Engineer: This endolysin site mixes exposed aromatic rings with positively charged side chains, so a binder has to cover greasy surface while accommodating charge.

The target sequence is MRTSNKGRNFIKGFESLELVAYPDPATGGKPWTIGWGHTKGVKPGDQITQQQAEQFFSDDLAVFELTVNSAIKRPMTQNQFDAMVSLAFNIGGPEFAGSTLVKKFNAGDVLGAADQFPRWKFGKGKVMPGLVKRRAGEREVFLS

The starting minibinder is DERDELFERMVELIAKHLPDFDANKLQAEVDDLPDIHEKIRAYRDEAKRKGMDDLAADLERELMQ

In silico complex, binder last:
């Protein structure tokens, strides 16, 4: 499966678009970020066009689409797929693939899987209100 | 609940000493565990082995609660 246009826009809604590379606020340096959350190969002073940002996003998204398609062993609705891609994009492919969410979904426990989204709410060292809100939105999409 | 509060304290203590700490990776390690005390002990022991004595002491104090 591939992420729908609605799903792409949903994920973009949580990511700021930046056309000029900026440093990690926590480190004052690496990793540098450009586009919608893209960090691979980004250097200080890098600049991109809107079209290049779209390409980076599509390439980055494809990694997580593959992760979800490989980890989930039961039929998914488009909304379920989009929500799980959004989660994997944010928490990491290995963390998603080995999660209780995936185990419950593969066991047929769709509601139990939905209840796993809110558990992924920590930034470095604390609960992040922005992640709490994002998980709630992802759960809503998953159940829609 | 008490497990989630304990996990939050564990994350906080580790992040205090390890600024590159990834809470998502730790959460993946404990995601299916109803009790995380054994994981806290493992992190304490690893901290001791690596000479991270302040982190090991913080984790030990958490275990004594």
């Amino acid at each position: 499966m591939r992420t729908s246009n609605k799903g792409r826009n949903f994920i973009k809604g949580f990511e700021s678009l930046e056309l000029v590379a900026y440093p990690d606020p926590a480190t004052g340096g690496k990793p540098w970020t450009i586009g919608w959350g893209h960090t691979k190969g980004v250097k200080p002073g890098d600049q991109i066009t809107q079209q290049q940002a779209e390409q980076f996003f599509s390439d980055d998204l494809a990694v997580f689409e593959l992760t979800v398609n490989s980890a989930i062993k039961r039929p998914m609705t488009q909304n379920q797929f989009d929500a799980m891609v959004s989660l994997a994009f944010n928490i990491g492919g290995p963390e998603f693939a080995g999660s209780t969410l995936v185990k419950k979904f593969n066991a047929g426990d769709v509601l139990g899987a939905a209840d796993q989204f809110p558990r992924w709410k920590f930034g470095k060292g604390k609960v992040m209100p922005g992640l709490v809100k994002r998980r709630a939105g992802e759960r809503e999409v998953f159940l829609s | 609940d008490e497990r989630d509060e304990l996990f939050e304290r564990m994350v906080e203590l580790i992040a205090k000493h390890l600024p590159d700490f990834d809470a998502n990776k730790l959460q993946a390690e404990v995601d299916d565990l109803p009790d995380i005390h054994e994981k806290i002990r493992a992190y304490r022991d690893e901290a001791k082995r690596k000479g991270m004595d302040d982190l090991a002491a913080d984790l030990e104090r958490e275990l004594m609660q």

How do they meet?

Analyst: Binder helix 1 lays F7 and E8 against target F122, and V11 against target G125. On helix 2, A23, N24, Q27 and A28 cover target F122, I91, W120 and E95, while D31 and D32 form salt bridges with target R119 and K103. All structures and binding effects here are computed, not measured. Each step is compared with the parent, the best design so far.

Engineer: What's the verdict on E12R+Q27L?

Analyst: Unfavourable, with far weaker predicted binding. In the parent, Q27 rests on target W120 and hydrogen-bonds to the backbone of target R119, while E12 only grazes target G125. Leucine cannot make that hydrogen bond, which may matter, but the variant has no reliable pose and the two mutations can't be separated.

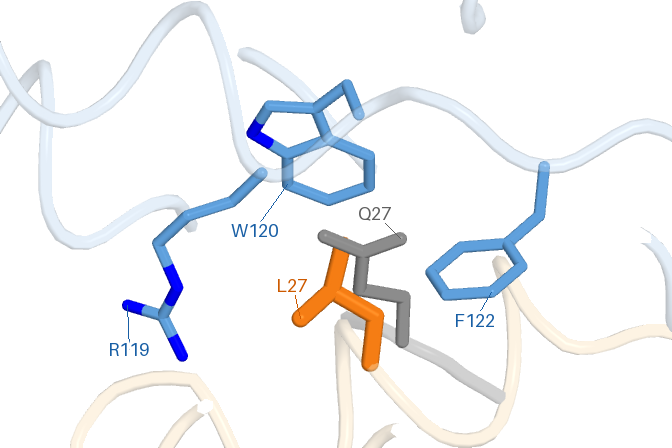
Q27L beside target R119, W120 and F122, with the old side chain gray, the new one orange and target residues blue. Each close-up shows one of several predicted models, with close polar atoms joined by dashes; the text counts only contacts that most of the models share.

Engineer: Does E12H+F21Y+N24I cost us anything in binding?

Analyst: Yes, predicted binding drops. Binder N24 touches target I91 and W120, whereas isoleucine keeps only I91, perhaps because its branched shape fits less well. The salt bridge to target R119 also passes from binder D31 to D4. H12 still skims target G125, and loop position 21 makes no lasting contact with either ring.

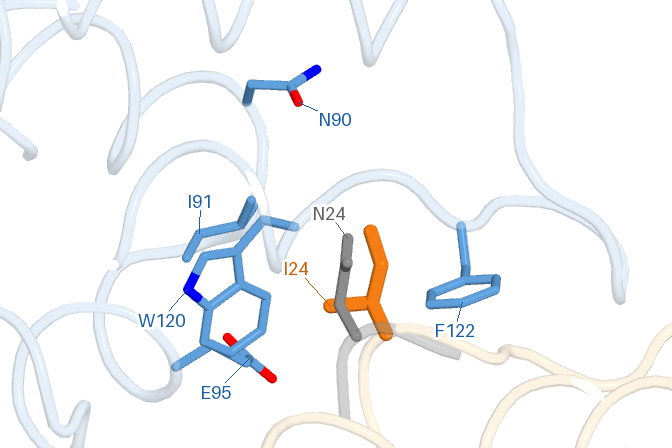
N24I with target N90, I91, E95, W120 and F122.

Engineer: Does F21L+R44Y+E62R reduce the binder's affinity?

Analyst: Yes, predicted affinity falls sharply, and the variant can't be placed with confidence. These positions, in a loop, helix 3 and helix 4, have no stable hold on the target in the parent. Contacts don't explain the loss, though a disturbed binder fold might.

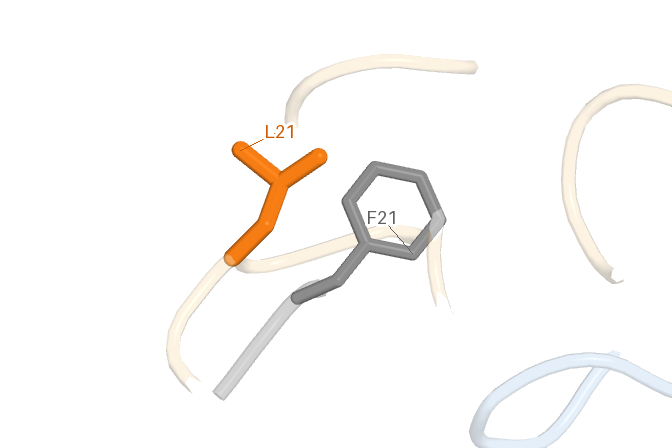
F21L, with the variant laid onto the parent's pose and no target residue close enough to draw.

Engineer: Any binding benefit from R3Y+F7M?

Analyst: Yes, a predicted benefit, and this becomes the parent. On helix 1, R3 holds a positive charge near target R119. Tyrosine packs against that arginine instead, plausibly relieving repulsion, while flexible M7 keeps the contact with target F122. Binder E8 gains a salt bridge to target K121 and contact with V127, and binder V11 reaches target F122.

In exchange, Q27 and D31 lose their hydrogen bonds to the target backbone, and D32 loses its bridge to target K103. Neither mutation can take the credit alone.

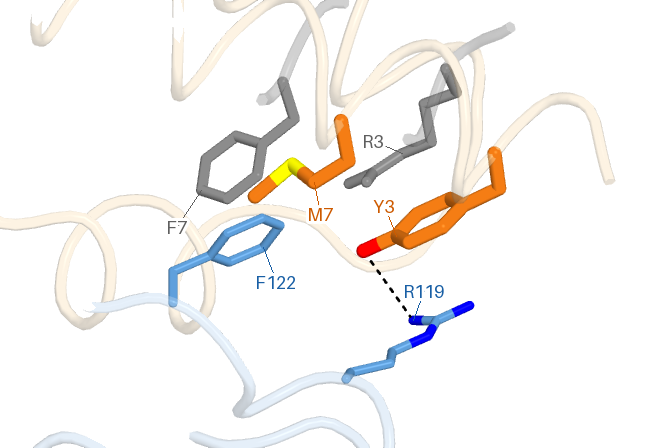
R3Y+F7M with target R119 and F122.

Engineer: Compare D32R+K48R with the parent: which binds more tightly?

Analyst: The parent does, by prediction. Its D32 now has no steady partner, while R32 brushes target K103, possibly an unwelcome meeting of like charges. Position 48 on helix 3 stays out of contact. Q27 and D31 recover their hydrogen bonds to the target backbone, but D31's own backbone lets go of target R119.

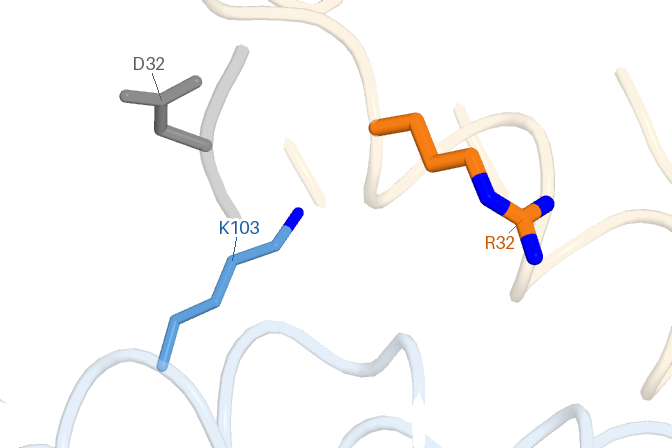
D32R near target K103, with the old binder laid onto the new pose.

Engineer: What's the verdict on E12Q+A28I?

Analyst: Unfavourable, with much weaker computed binding and no trustworthy pose. The small A28 on helix 2 sits against target E95, so isoleucine may crowd that spot. The mutation at binder position 12, beside target G125, could also contribute.

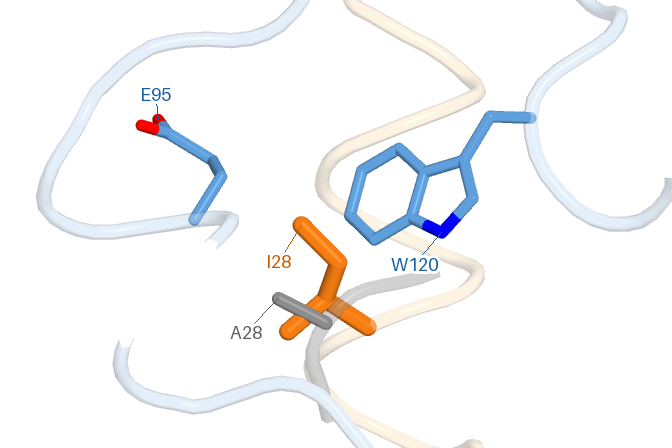
A28I with target E95 and W120.

Engineer: Does D32R+L33K cost us any binding?

Analyst: Yes, modelled binding weakens. Neither helix 2 position engages the target in the parent. Afterwards R32 lightly touches target G98 and K103, and K33 remains unengaged. Binder D31 gains contact with target S99 and hydrogen bonds to T100 and K103. However, target R119 loses both Q27's packing and the bond from D31's backbone, which may outweigh those gains.

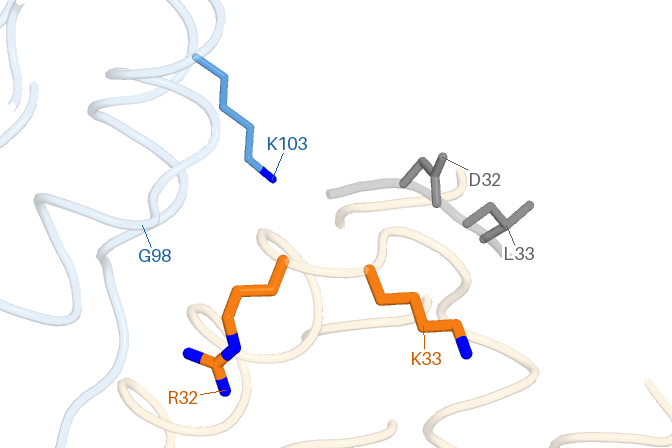
D32R+L33K near target G98 and K103, with the old binder laid onto the new pose.

Engineer: Does Y3F+V11L+D31E reduce affinity?

Analyst: Yes, affinity is predicted to decrease. F3 still lies on target R119, and L11 on target F122 and G125. The longer E31 stays on target T100 but lacks the parent D31's salt bridge to K103 and backbone bond to R119, suggesting that length matters as well as charge. Elsewhere, binder D32 picks up target K103, E8 loses target K121, and Q27 trades packing on target R119 for a hydrogen bond. No single cause is isolated.

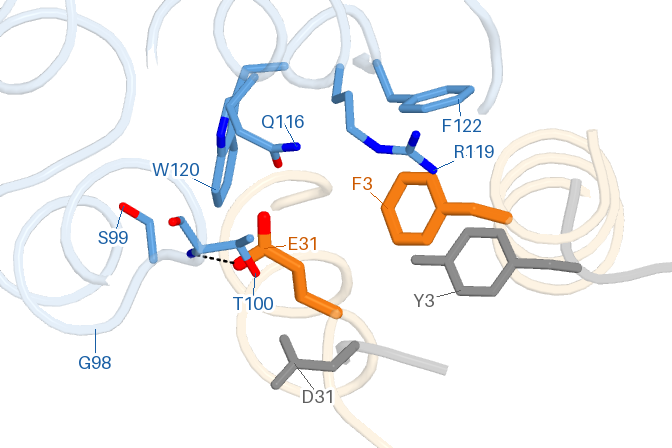
Y3F+D31E with target G98, S99, T100, Q116, R119, W120 and F122, the old binder laid onto the new pose.

Engineer: Any binding benefit from D4G+E12N+N24M?

Analyst: None. It's a large predicted liability, with no dependable pose. In the parent, N24 lies against target W120, while D4 and E12 only skim target K121 and G125. Methionine may fit poorly by the tryptophan, or glycine may loosen helix 1.

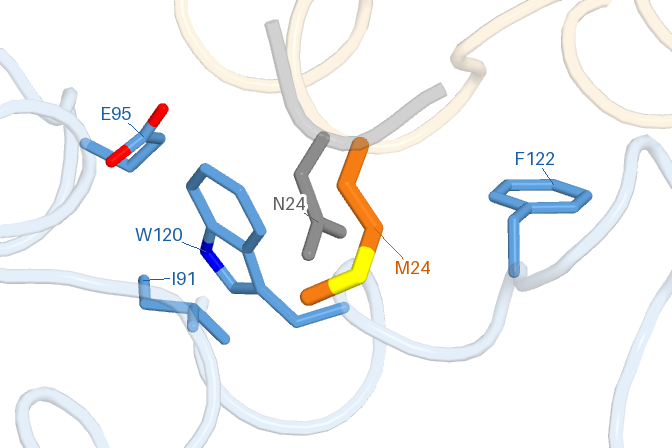
N24M with target I91, E95, W120 and F122.

Engineer: Which binds more tightly, E5R+D32R or the parent?

Analyst: The parent is expected to. Position 5 on helix 1 has no steady contact before or after, and R32 just reaches target P94, G98 and K103. Q27 and D31 regain bonds to the target backbone, but target R119 again loses Q27's packing and D31's backbone bond. Turning two acids into arginines may also suit this positive site poorly.

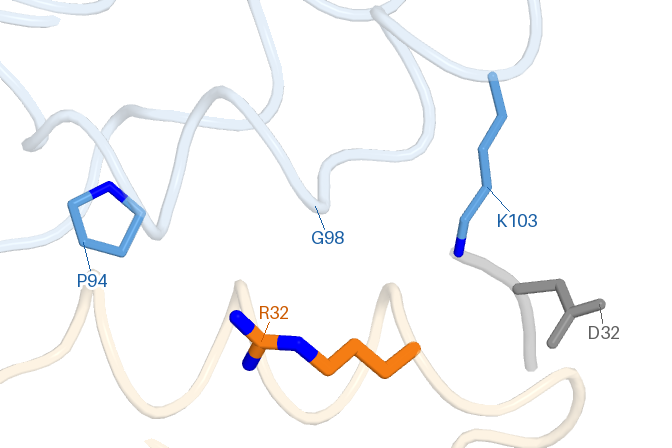
D32R near target P94, G98 and K103, with the old binder laid onto the new pose.

Engineer: What's the verdict on D4M+A15L+Q27E?

Analyst: Unfavourable: predicted binding is far weaker, and the pose is uncertain. The parent's Q27 nestles against target R119 and W120. Glutamate has a similar shape, but its charge could be costly to bury. D4 and A15 on helix 1 barely reach target K121 and G125, and larger side chains there may share the blame.

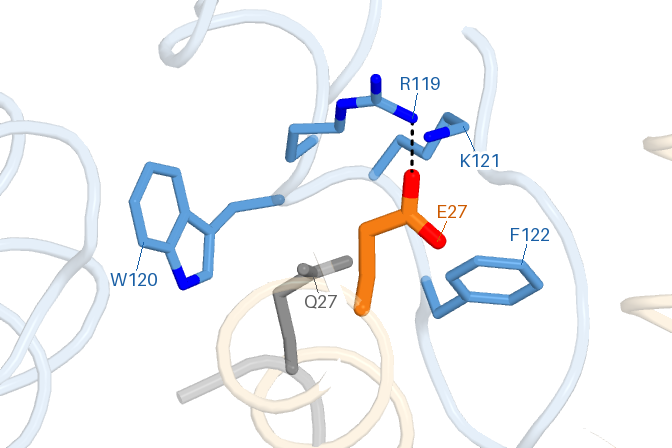
Q27E with target R119, W120, K121 and F122.

Engineer: Does D4Y+V11W+Q27Y cost us anything?

Analyst: Yes, a great deal of predicted binding. In the parent, V11 fits against target F122 and G125, Q27 against target R119 and W120, and D4 grazes target K121. Bulky rings may overfill those spaces, although there is no credible pose to confirm it.

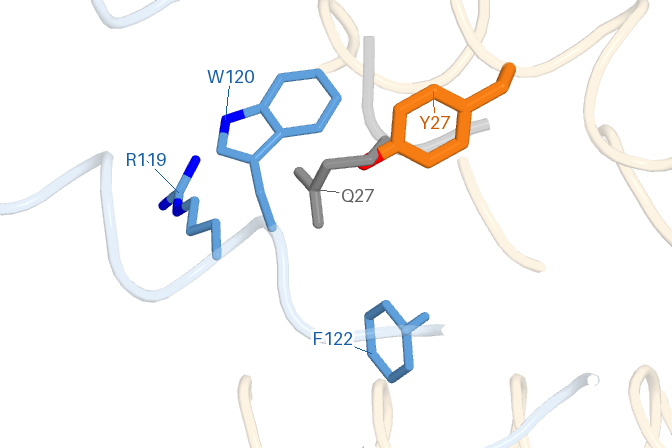
Q27Y with target R119, W120 and F122, the variant laid onto the parent's pose.

Engineer: Does V11Y+E12N reduce affinity?

Analyst: Yes, computed affinity decreases. Y11 keeps valine's partners, target F122 and G125, and N12 still skims G125. Binder E8 gains target K126 and the V127 backbone, and binder F21 reaches target G125. But E8's bridge to target K121 goes, as does the packing of Q27 on target R119 and D31 on target T100. The larger ring may shift the binder at helix 2's expense.

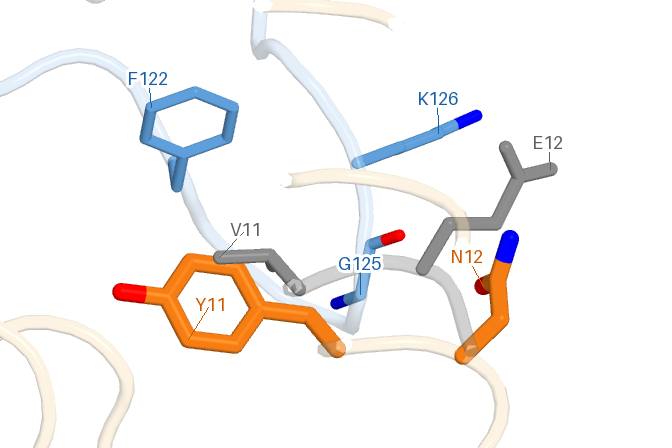
V11Y+E12N with target F122, G125 and K126.

Engineer: Any binding benefit from D32R+L33K+K39V?

Analyst: Yes, a predicted benefit, and all three mutations carry forward. R32 now brushes target G98 and K103, while positions 33 and 39 stay out of steady contact. Binder D31 gains target S99 and the T100 backbone, and its own backbone bonds to target K103 in place of R119.

D32R+L33K alone loses to the same parent, so K39V on helix 3 makes the difference in this combination. Its effect is presumably indirect. Q27 keeps its packing on target R119 this time, which may reflect better support for helix 2.

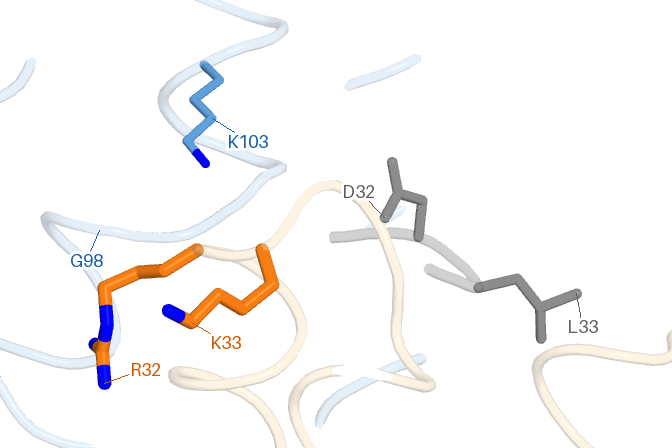
D32R+L33K near target G98 and K103, with the old binder laid onto the new pose.

Engineer: Compare Y43K+D58E with that parent: which binds more tightly?

Analyst: The variant, by prediction, so it becomes the parent. Position 43 is on helix 3 and position 58 on helix 4, and neither holds the target before or after. The contacts don't account for the gain.

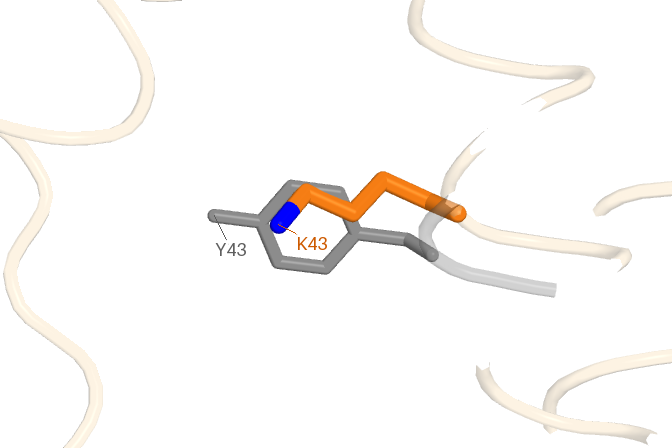
Y43K, with no target residue close enough to draw.

Engineer: What's the verdict on Y3Q+E12S+D31Y?

Analyst: Unfavourable, with far weaker modelled binding and no reliable placement. The parent's D31 tucks against target S99 and T100 and hydrogen-bonds to T100 and K103, in a polar niche that tyrosine probably overfills. Y3Q also removes the ring lying on target R119, and E12S alters a slight contact with target G125, so the cause may be shared.

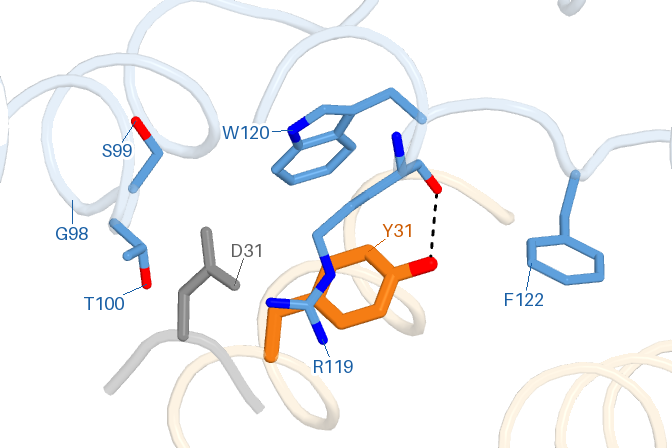
D31Y with target G98, S99, T100, R119, W120 and F122.

Engineer: Does I14G+P34D+E62L cost us anything in binding?

Analyst: No, it gains predicted binding and is kept. These positions, in helix 1, a loop and helix 4, make no lasting target contact in either design. Binder E8 even loses its salt bridge to target K121, so the contacts leave this improvement unexplained.

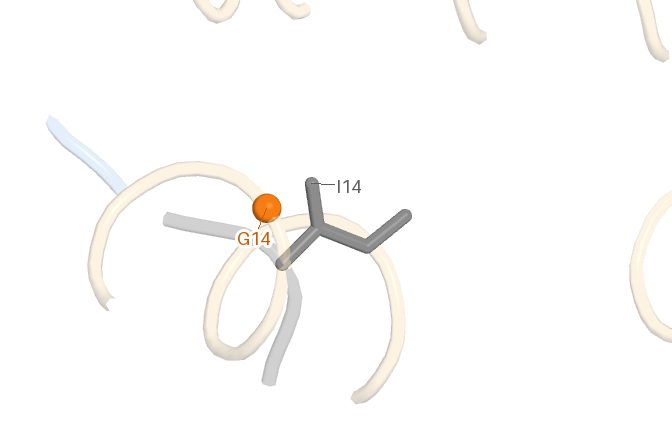
I14G, with no target residue close enough to draw.

Engineer: Which design is best overall?

Analyst: That variant, which carries R3Y+F7M+I14G+D32R+L33K+P34D+K39V+Y43K+D58E+E62L. Its predicted binding is far better than the starting design's, and its interface is modelled with confidence.

Its sequence is DEYDELMERMVELGAKHLPDFDANKLQAEVDRKDDIHEVIRAKRDEAKRKGMDDLAAELERLLMQ

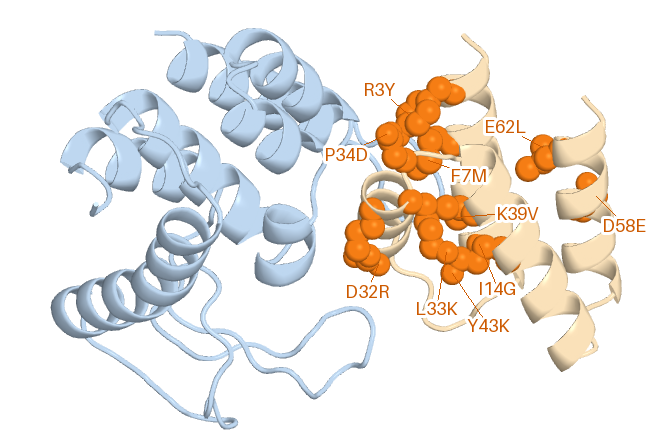
The whole final complex, with the target pale blue, the binder pale orange and side chains that differ from the start as orange spheres.

Engineer: So what does this target want from a binder?

Analyst: On helix 1, the predictions favour an uncharged ring, Y3, against target R119, together with flexible M7 on target F122. E8 packs against target F122 and V127, and its salt bridge appears dispensable. Compact V11 covers target F122 and G125.

On helix 2, they favour keeping small A23 and A28 against target F122 and E95, the neutral amides N24 and Q27 around target W120, and short, polar D31 by target S99, T100 and K103. Positions off the interface matter too, as K39V shows.

They argue against extra bulk at binder positions 11, 28 and 31, replacing either amide, and positive charge at position 3. Every step that replaces E12 also loses, and R32 appears in an improvement only alongside K33 and V39. Because the mutations come in groups, these preferences are inferences about a side chain in its context.